The surface this nanobody covers has two parts. One is a helix bearing two glutamates, a lysine and a leucine, and the other is a stretch of strand and loop that offers hydrophobic side chains and backbone groups free to form hydrogen bonds. The target is a dinitrogenase iron-molybdenum cofactor biosynthesis domain-containing protein from Syntrophomonadaceae.

Target sequence: MILALPKEGALICQHFGHCEEFALYNIDSGELKIIKSPGHIPGQLPKFLKEQGTNVVIAGGMGERAQILFDSEGIEVIVGIKGEIEEAIKKYLNNELQSTGAVCKEHEHAGDCHS

Starting nanobody: EVQLVESGGGLVQPGGSLTLSCAASGSISNIIIMAWYRQAPGKKRELVAGILRNDSTYYMDSVKGRFTISRDNAKNSVYLQMNSLRAEDTAVYYCTALEYIPRNGPFENYWGQGTLVTVSS

Predicted structure:
């Protein structure tokens, strides 16, 4: 199971479309690798991260269109997350990580998803 | 170069306890996560528990309440206290460390050689 986190130094990047790197954390191996973003091409990031084997994206800010595209690739998105990469990983593994902001969840608000 | 050395494995009866130790040799200036993984024969390797440099911890559901991870920063060591052991806990236990290397920004992942824990009547 692979988590993808847009990174800026040791921190989660707050500007998803502008991040230059992703941390890919493999839960099964404990391995973390850094890959470069393919750039600012709209709609390309969800497919790119899918090709990397990503199951979950943990991000600071992410636009609603990007969230929909990740959902269409079968990638879970958790947004509104700040701080160090390892802290976010720990919170995810403890089931302590919750999205904040404009994340559409099936049960959170019926008919309240912003597309 | 960094090496991780596990110890404390052995044979124990169901319901018994063991303490695993893992010592880091060499200089690990920025270890951000230390963790224990285990691999039973014919099974995939699985996470057991981890501890961050701020001492916050996480556990997989199968070991919550029975296992406790801790560390001694002065010794660059991590420990796994295993209580209420079951046959299903039989595995090779591996210590791991994830180090952040500030100048280049890469993370390095280190693995020990493993220590065998056998839970059997």
């Amino acid at each position: 199971m692979i988590l993808a986190l847009p990174k800026e130094g040791a921190l989660i990047c707050q500007h998803f479309g502008h991040c230059e790197e992703f941390a890919l954390y493999n839960i099964d191996s404990g391995e973390l690798k850094i890959i470069k973003s393919p750039g600012h091409i709209p709609g390309q990031l969800p497919k790119f991260l899918k090709e990397q084997g990503t199951n979950v994206v943990i991000a600071g800010g992410m636009g609603e269109r990007a969230q929909i595209l990740f959902d269409s690739e079968g990638i879970e998105v958790i947004v509104g997350i700040k701080g160090e990469i390892e802290e976010a990983i720990k919170k995810y593994l403890n089931n302590e990580l919750q999205s904040t902001g404009a994340v559409c969840k099936e049960h959170e608000h019926a008919g309240d998803c912003h597309s | 170069e960094v090496q991780l050395v596990e110890s404390g494995g052995g044979l124990v009866q169901p319901g018994g306890s063991l303490t695993l130790s893992c010592a880091a040799s060499g200089s690990i200036s920025n270890i951000i996560i230390m963790a224990w993984y285990r691999q039973a024969p014919g099974k995939k390797r699985e996470l057991v528990a981890g501890i961050l440099r701020n001492d916050s911890t996480y556990y997989m559901d199968s070991v919550k309440g029975r296992f406790t991870i801790s560390r001694d920063n002065a010794k660059n060591s991590v420990y796994l206290q295993m209580n209420s052991l079951r046959a299903e806990d039989t595995a090779v236990y591996y210590c791991t460390a994830l180090e952040y290397i500030p100048r280049n920004g890469p993370f390095e992942n280190y693995w020990g050689q493993g220590t065998l824990v056998t839970v059997s009547s």

Residues are numbered sequentially along each chain, not by an antibody scheme. The binder's CDR1 and CDR2 loops face the target helix from Glu86 to Asn94, while CDR3 lies against the target's Leu32 and Ile34. The framework contributes too, with Tyr37 and Trp111 meeting the target loop around Ser29.

Structures and outcomes alike are computed, not measured, and reflect how a structure prediction model judges each variant's interface. Every trial alters the best design so far, called the template, and is compared with it.

Trial 1 puts glycine in place of Ser56, a CDR2 residue that only grazes the target's Glu87 and Lys90. The model finds the variant more likely to bind, and it becomes the template. Gly56 keeps a faint contact with Lys90, while the binder's Arg53 loses its salt bridge to target Glu86. These contacts do not explain the gain, though glycine may let the loop turn more easily.

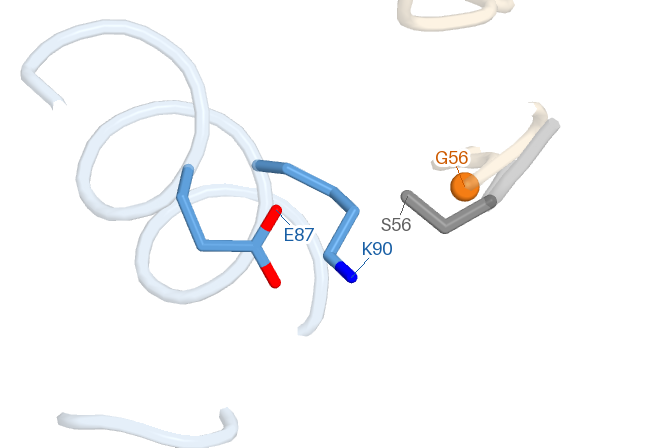
Glycine (orange) in place of Ser56 (gray), with target residues Glu87 and Lys90 (blue). Here and below, any dashes link polar atoms that lie close in one sampled model; the text counts only contacts that most of the models share.

Trial 2 combines glutamate in place of Leu52 with leucine in place of Gly56. Leu52, in CDR2, rests against the target's Glu86, Glu87 and Lys90, the last of which Gly56 brushes. Binding is predicted to be far less likely, and the template stays. The model cannot place this variant with confidence. A negative charge beside two target glutamates is a plausible cause, but the effects of the two substitutions cannot be separated.

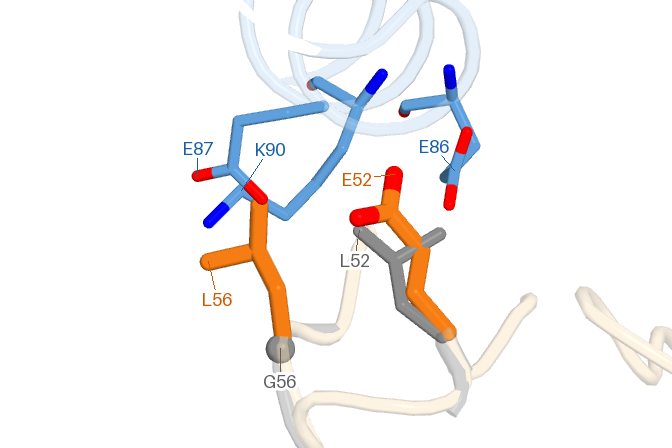
Glutamate in place of Leu52 and leucine in place of Gly56, overlaid on the template's pose beside target Glu86, Glu87 and Lys90.

Trial 3 moves to CDR3, with glycine in place of Phe107, whose ring lies on the target's Leu32 and Ile34. By the model, this variant is much less likely to bind, and no reliable complex emerges. Removing the ring probably uncovers the hydrophobic patch and may also loosen the loop.

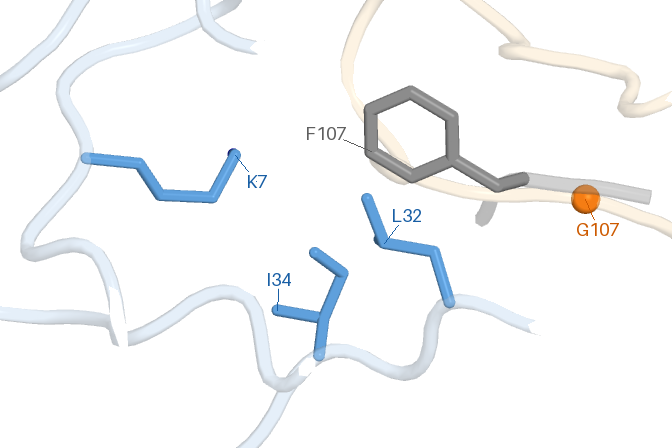
Glycine in place of Phe107, overlaid on the template's pose with target Lys7, Leu32 and Ile34.

Trial 4 has serine in place of Asn109, a CDR3 residue that leans on target Glu31 and hydrogen-bonds to the backbone of target Leu32. The predicted chance of binding falls sharply, leaving the binder's position uncertain. Serine can form hydrogen bonds too, but it may be too short to reach the same backbone partner.

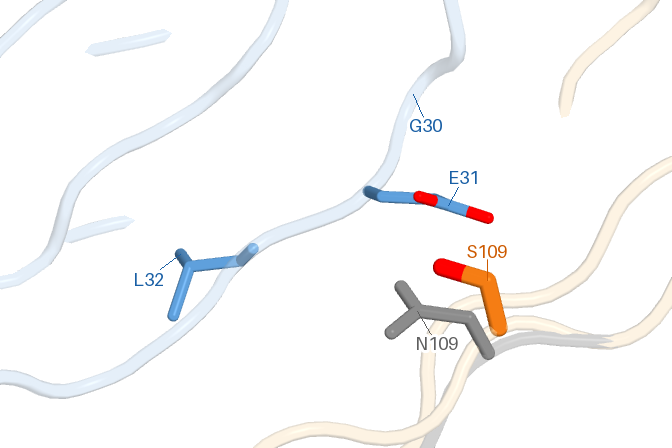
Serine in place of Asn109, set on the template's pose near target Gly30, Glu31 and Leu32.

Trial 5 puts alanine in place of Ile32, which sits in CDR1 against target Glu86. The model rates the variant about as likely to bind as the template, which is retained. Alanine still touches Glu86, although the binder's Asn109 no longer rests on target Glu31. The extra bulk of isoleucine seems to add little here.

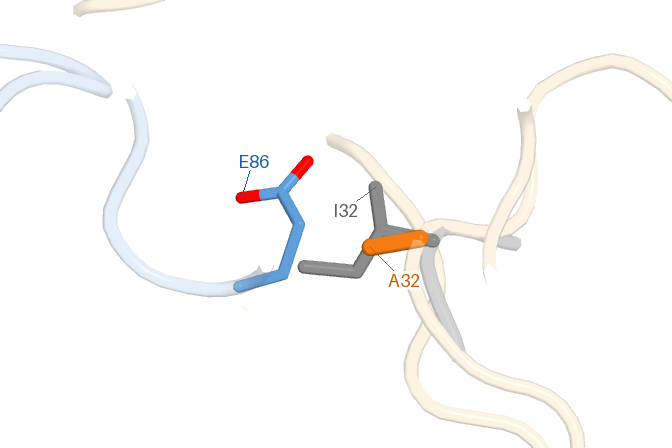
Alanine in place of Ile32, next to target Glu86.

Trial 6 introduces tryptophan in place of Leu52, the residue nestled against target Glu86, Glu87 and Lys90. The variant is far less likely to bind, according to the model, which settles on no dependable arrangement. Tryptophan is also hydrophobic, so size and shape are the likelier problem: its rigid double ring may not fit against the helix.

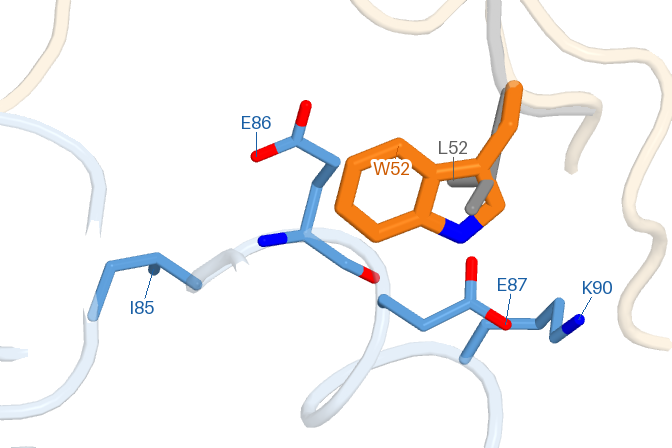
Tryptophan in place of Leu52, overlaid on the template's pose with target Ile85, Glu86, Glu87 and Lys90.

Trial 7 tests asparagine in place of Thr57, a CDR2 residue whose backbone hydrogen-bonds to target Asn94. Modelled binding becomes much less likely, with no trustworthy placement. A backbone contact does not explain this, since asparagine has the same main-chain atoms. Its different conformational preferences might reshape the segment.

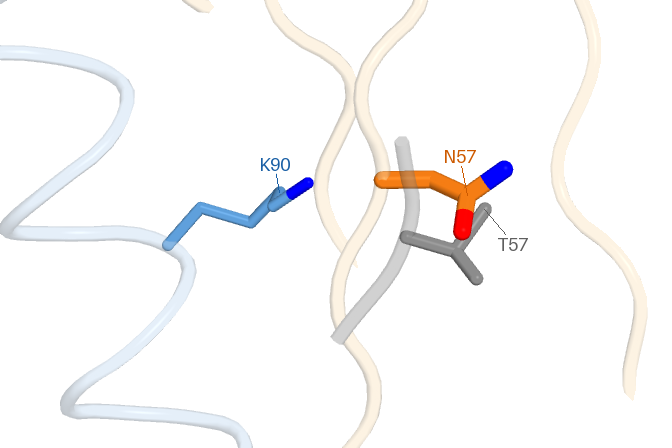
Asparagine in place of Thr57, with target Lys90.

Trial 8 puts lysine in place of Ile33, another CDR1 residue in contact with target Glu86. The model judges binding far less likely and gives no clear pose. Lysine could in principle pair with the glutamate, but that apparently does not make up for losing a branched, nonpolar side chain.

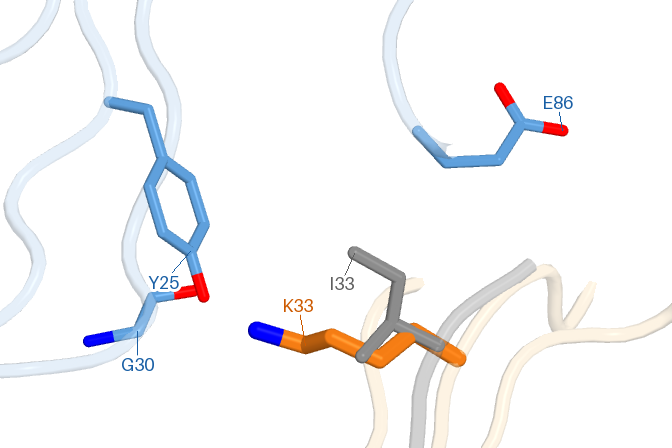
Lysine in place of Ile33, set on the template's pose among target Tyr25, Gly30 and Glu86.

Trial 9 tries proline in place of Ile33, at the same contact with target Glu86. This variant is also much less likely to bind in the prediction, and its contacts are unresolved. Proline is nonpolar, but it restricts the backbone and lacks an amide hydrogen, which may distort the end of CDR1.

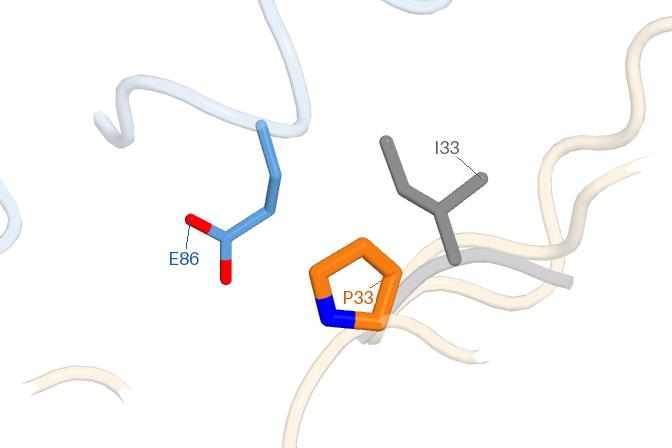
Proline in place of Ile33, beside target Glu86.

Trial 10 pairs asparagine in place of Leu52 with tyrosine in place of Thr57. The leucine covers target Glu86, Glu87 and Lys90, and the threonine's backbone bonds to target Asn94. The modelled likelihood of binding drops steeply, and the complex is poorly defined. Polar asparagine may fit the carbon stems of those helix side chains less well than leucine, though either substitution could be responsible.

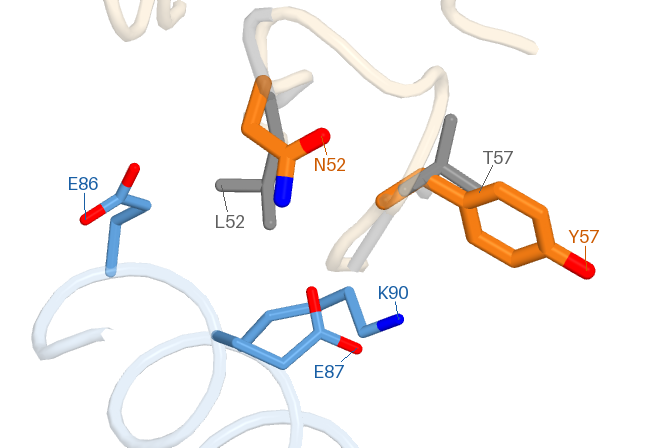
Asparagine in place of Leu52 and tyrosine in place of Thr57, overlaid on the template's pose with target Glu86, Glu87 and Lys90.

Trial 11 sets tyrosine in place of Ile33, against target Glu86. By the model, binding is far less likely, and no firm pose results. With a charged, a cyclic and an aromatic replacement all faring badly, this position appears to depend on the particular size and shape of isoleucine.

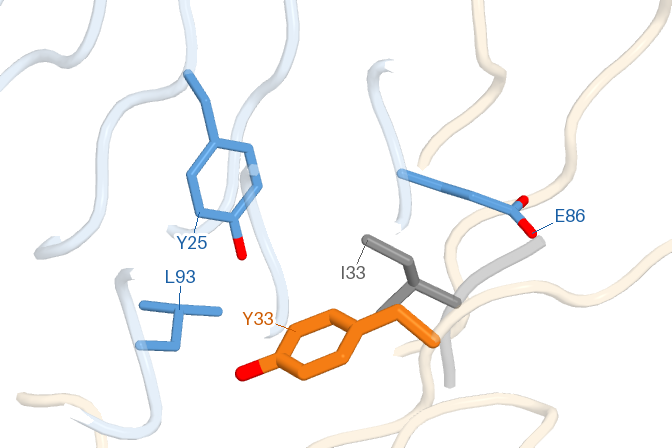
Tyrosine in place of Ile33, with target Tyr25, Glu86 and Leu93.

Trial 12 puts tyrosine in place of Phe107, the ring covering target Leu32 and Ile34. The model finds this variant far more likely to bind, and it becomes the template. Tyr107 keeps both contacts, while the binder's Tyr37 stops packing against target Gly30, so no new contact accounts for the gain. Taken with the glycine result, this suggests that the ring is needed, and that a hydroxyl may suit the polar edge of the patch.

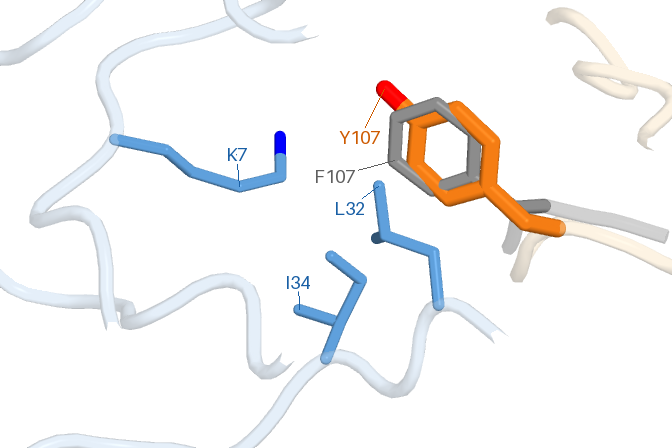
Tyrosine in place of Phe107, with target Lys7, Leu32 and Ile34.

Trial 13, on a template now carrying Gly56 and Tyr107, has histidine in place of Ile32, which touches target Glu86. The variant is predicted to be much less likely to bind and cannot be positioned reliably. Since alanine is tolerated here, the site may accept a smaller side chain but not a broad, polar ring.

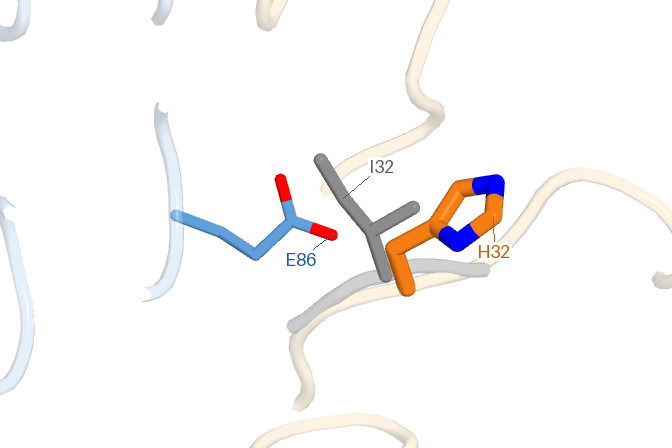
Histidine in place of Ile32, set on the template's pose beside target Glu86.

Trial 14 tests glutamate in place of Tyr58, a CDR2 residue lying across target Lys90 and Leu93. Binding is far less likely in the model's estimate, with no convincing complex. A possible charge pair with Lys90 seems a poor exchange for a ring that covers both the lysine's carbon chain and the leucine.

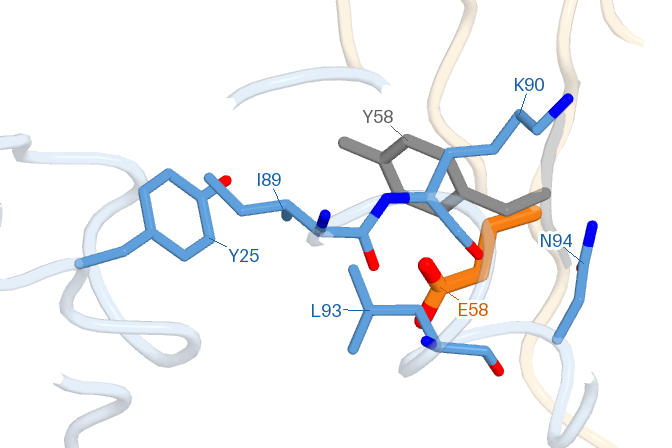
Glutamate in place of Tyr58, overlaid on the template's pose with target Tyr25, Ile89, Lys90, Leu93 and Asn94.

Trial 15 combines alanine in place of Ile32 with aspartate in place of Pro106. Ile32 contacts target Glu86, while Pro106, in CDR3, has no consistent partner on the target. The variant is more likely to bind, by the model, and both substitutions enter the template. Ala32 still meets Glu86, and Asp106 just reaches target Ile34. Elsewhere, the binder's Tyr100 now rests on target Gly9 and hydrogen-bonds to the backbone of target Ala10. Its Tyr37 regains packing against target Gly30, and its Asn109 loses a hydrogen bond to the backbone of target Ser29.

Removing the proline may let CDR3 settle differently, which would fit alanine's neutral showing on an earlier template. Aspartate is not tested alone, however, so the gain belongs to the pair.

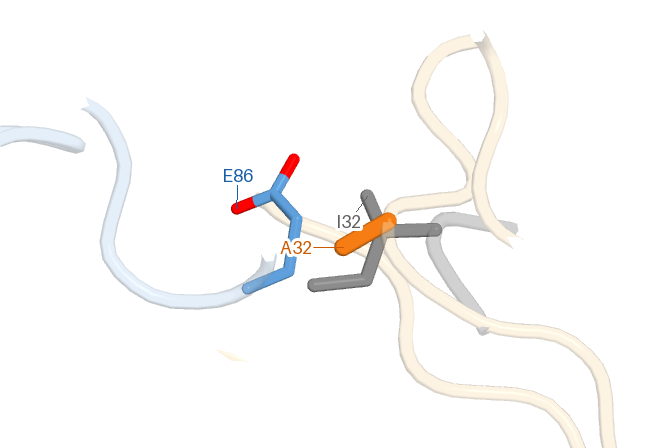
Alanine in place of Ile32, shown with target Glu86.

Trial 16 puts glutamate in place of Thr57, whose backbone bonds to target Asn94. The predicted likelihood of binding is essentially unchanged, and the template keeps threonine. Glu57 preserves the hydrogen bond. Threonine itself thus appears dispensable, provided that its replacement leaves the backbone in position, as asparagine may not.

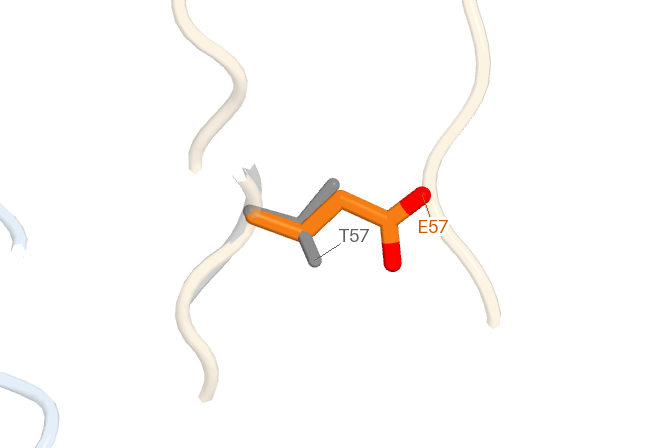
Glutamate in place of Thr57, with no target residue near enough to be drawn.

Trial 17 brings serine in place of Arg53 and threonine in place of Asn54, both in CDR2. In this template Arg53 again forms a salt bridge with target Glu86, and Asn54 hydrogen-bonds to target Glu87. The model considers the variant about equally likely to bind, so the template stands. Ser53 makes no lasting contact, and Thr54 only skims Glu87. The two lost interactions may be worth little because water competes for the same polar groups.

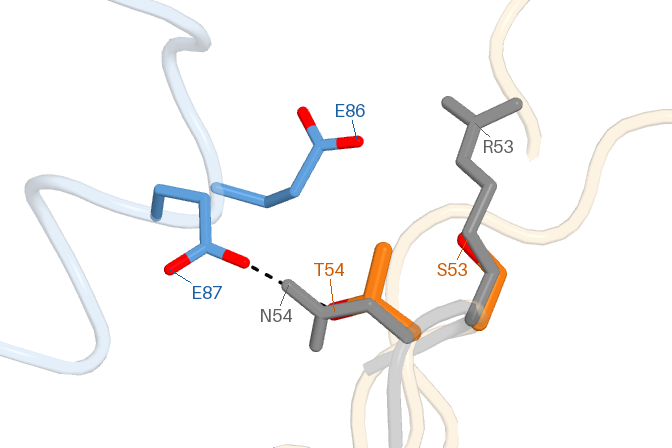
Serine in place of Arg53 and threonine in place of Asn54, with target Glu86 and Glu87.

The best design overall is the one from trial 15. It carries alanine in place of Ile32, glycine in place of Ser56, aspartate in place of Pro106 and tyrosine in place of Phe107. The model is confident of its interface and finds it far more likely to bind than the starting nanobody.

Final sequence: EVQLVESGGGLVQPGGSLTLSCAASGSISNIAIMAWYRQAPGKKRELVAGILRNDGTYYMDSVKGRFTISRDNAKNSVYLQMNSLRAEDTAVYYCTALEYIPRNGDYENYWGQGTLVTVSS

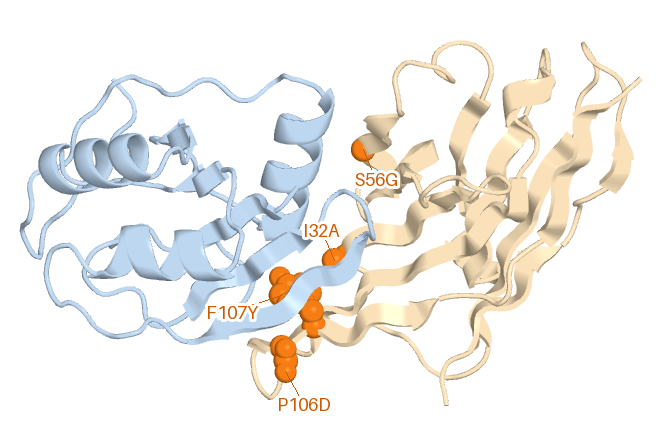
The whole final complex, with the target in pale blue, the binder in pale orange and the side chains that differ from the start as orange spheres.

Against this target, the predictions favor close-fitting nonpolar and aromatic side chains, even where the surface is charged. Along the helix, they favor isoleucine at binder position 33, leucine at 52 and tyrosine at 58, which together cover target Glu86, Glu87, Lys90 and Leu93. Along the strand, they favor an aromatic ring at binder position 107, tyrosine above phenylalanine, over target Leu32 and Ile34, and asparagine at 109 to reach the target backbone. The binder's Tyr37, Leu98, Tyr100, Gly105 and Trp111 complete the modelled interface, although no trial varies them.

Around that core, the model prefers glycine at binder position 56, and alanine at 32 together with aspartate at 106. It tolerates glutamate at 57 and smaller polar residues at 53 and 54. It disfavors bulky rings at 32, 33 and 52, proline at 33, asparagine at 57, and cutting back the side chains at 107 or 109. It also disfavors trading a well-packed side chain at 33 or 58 for a charged one, even when the target offers the opposite charge nearby.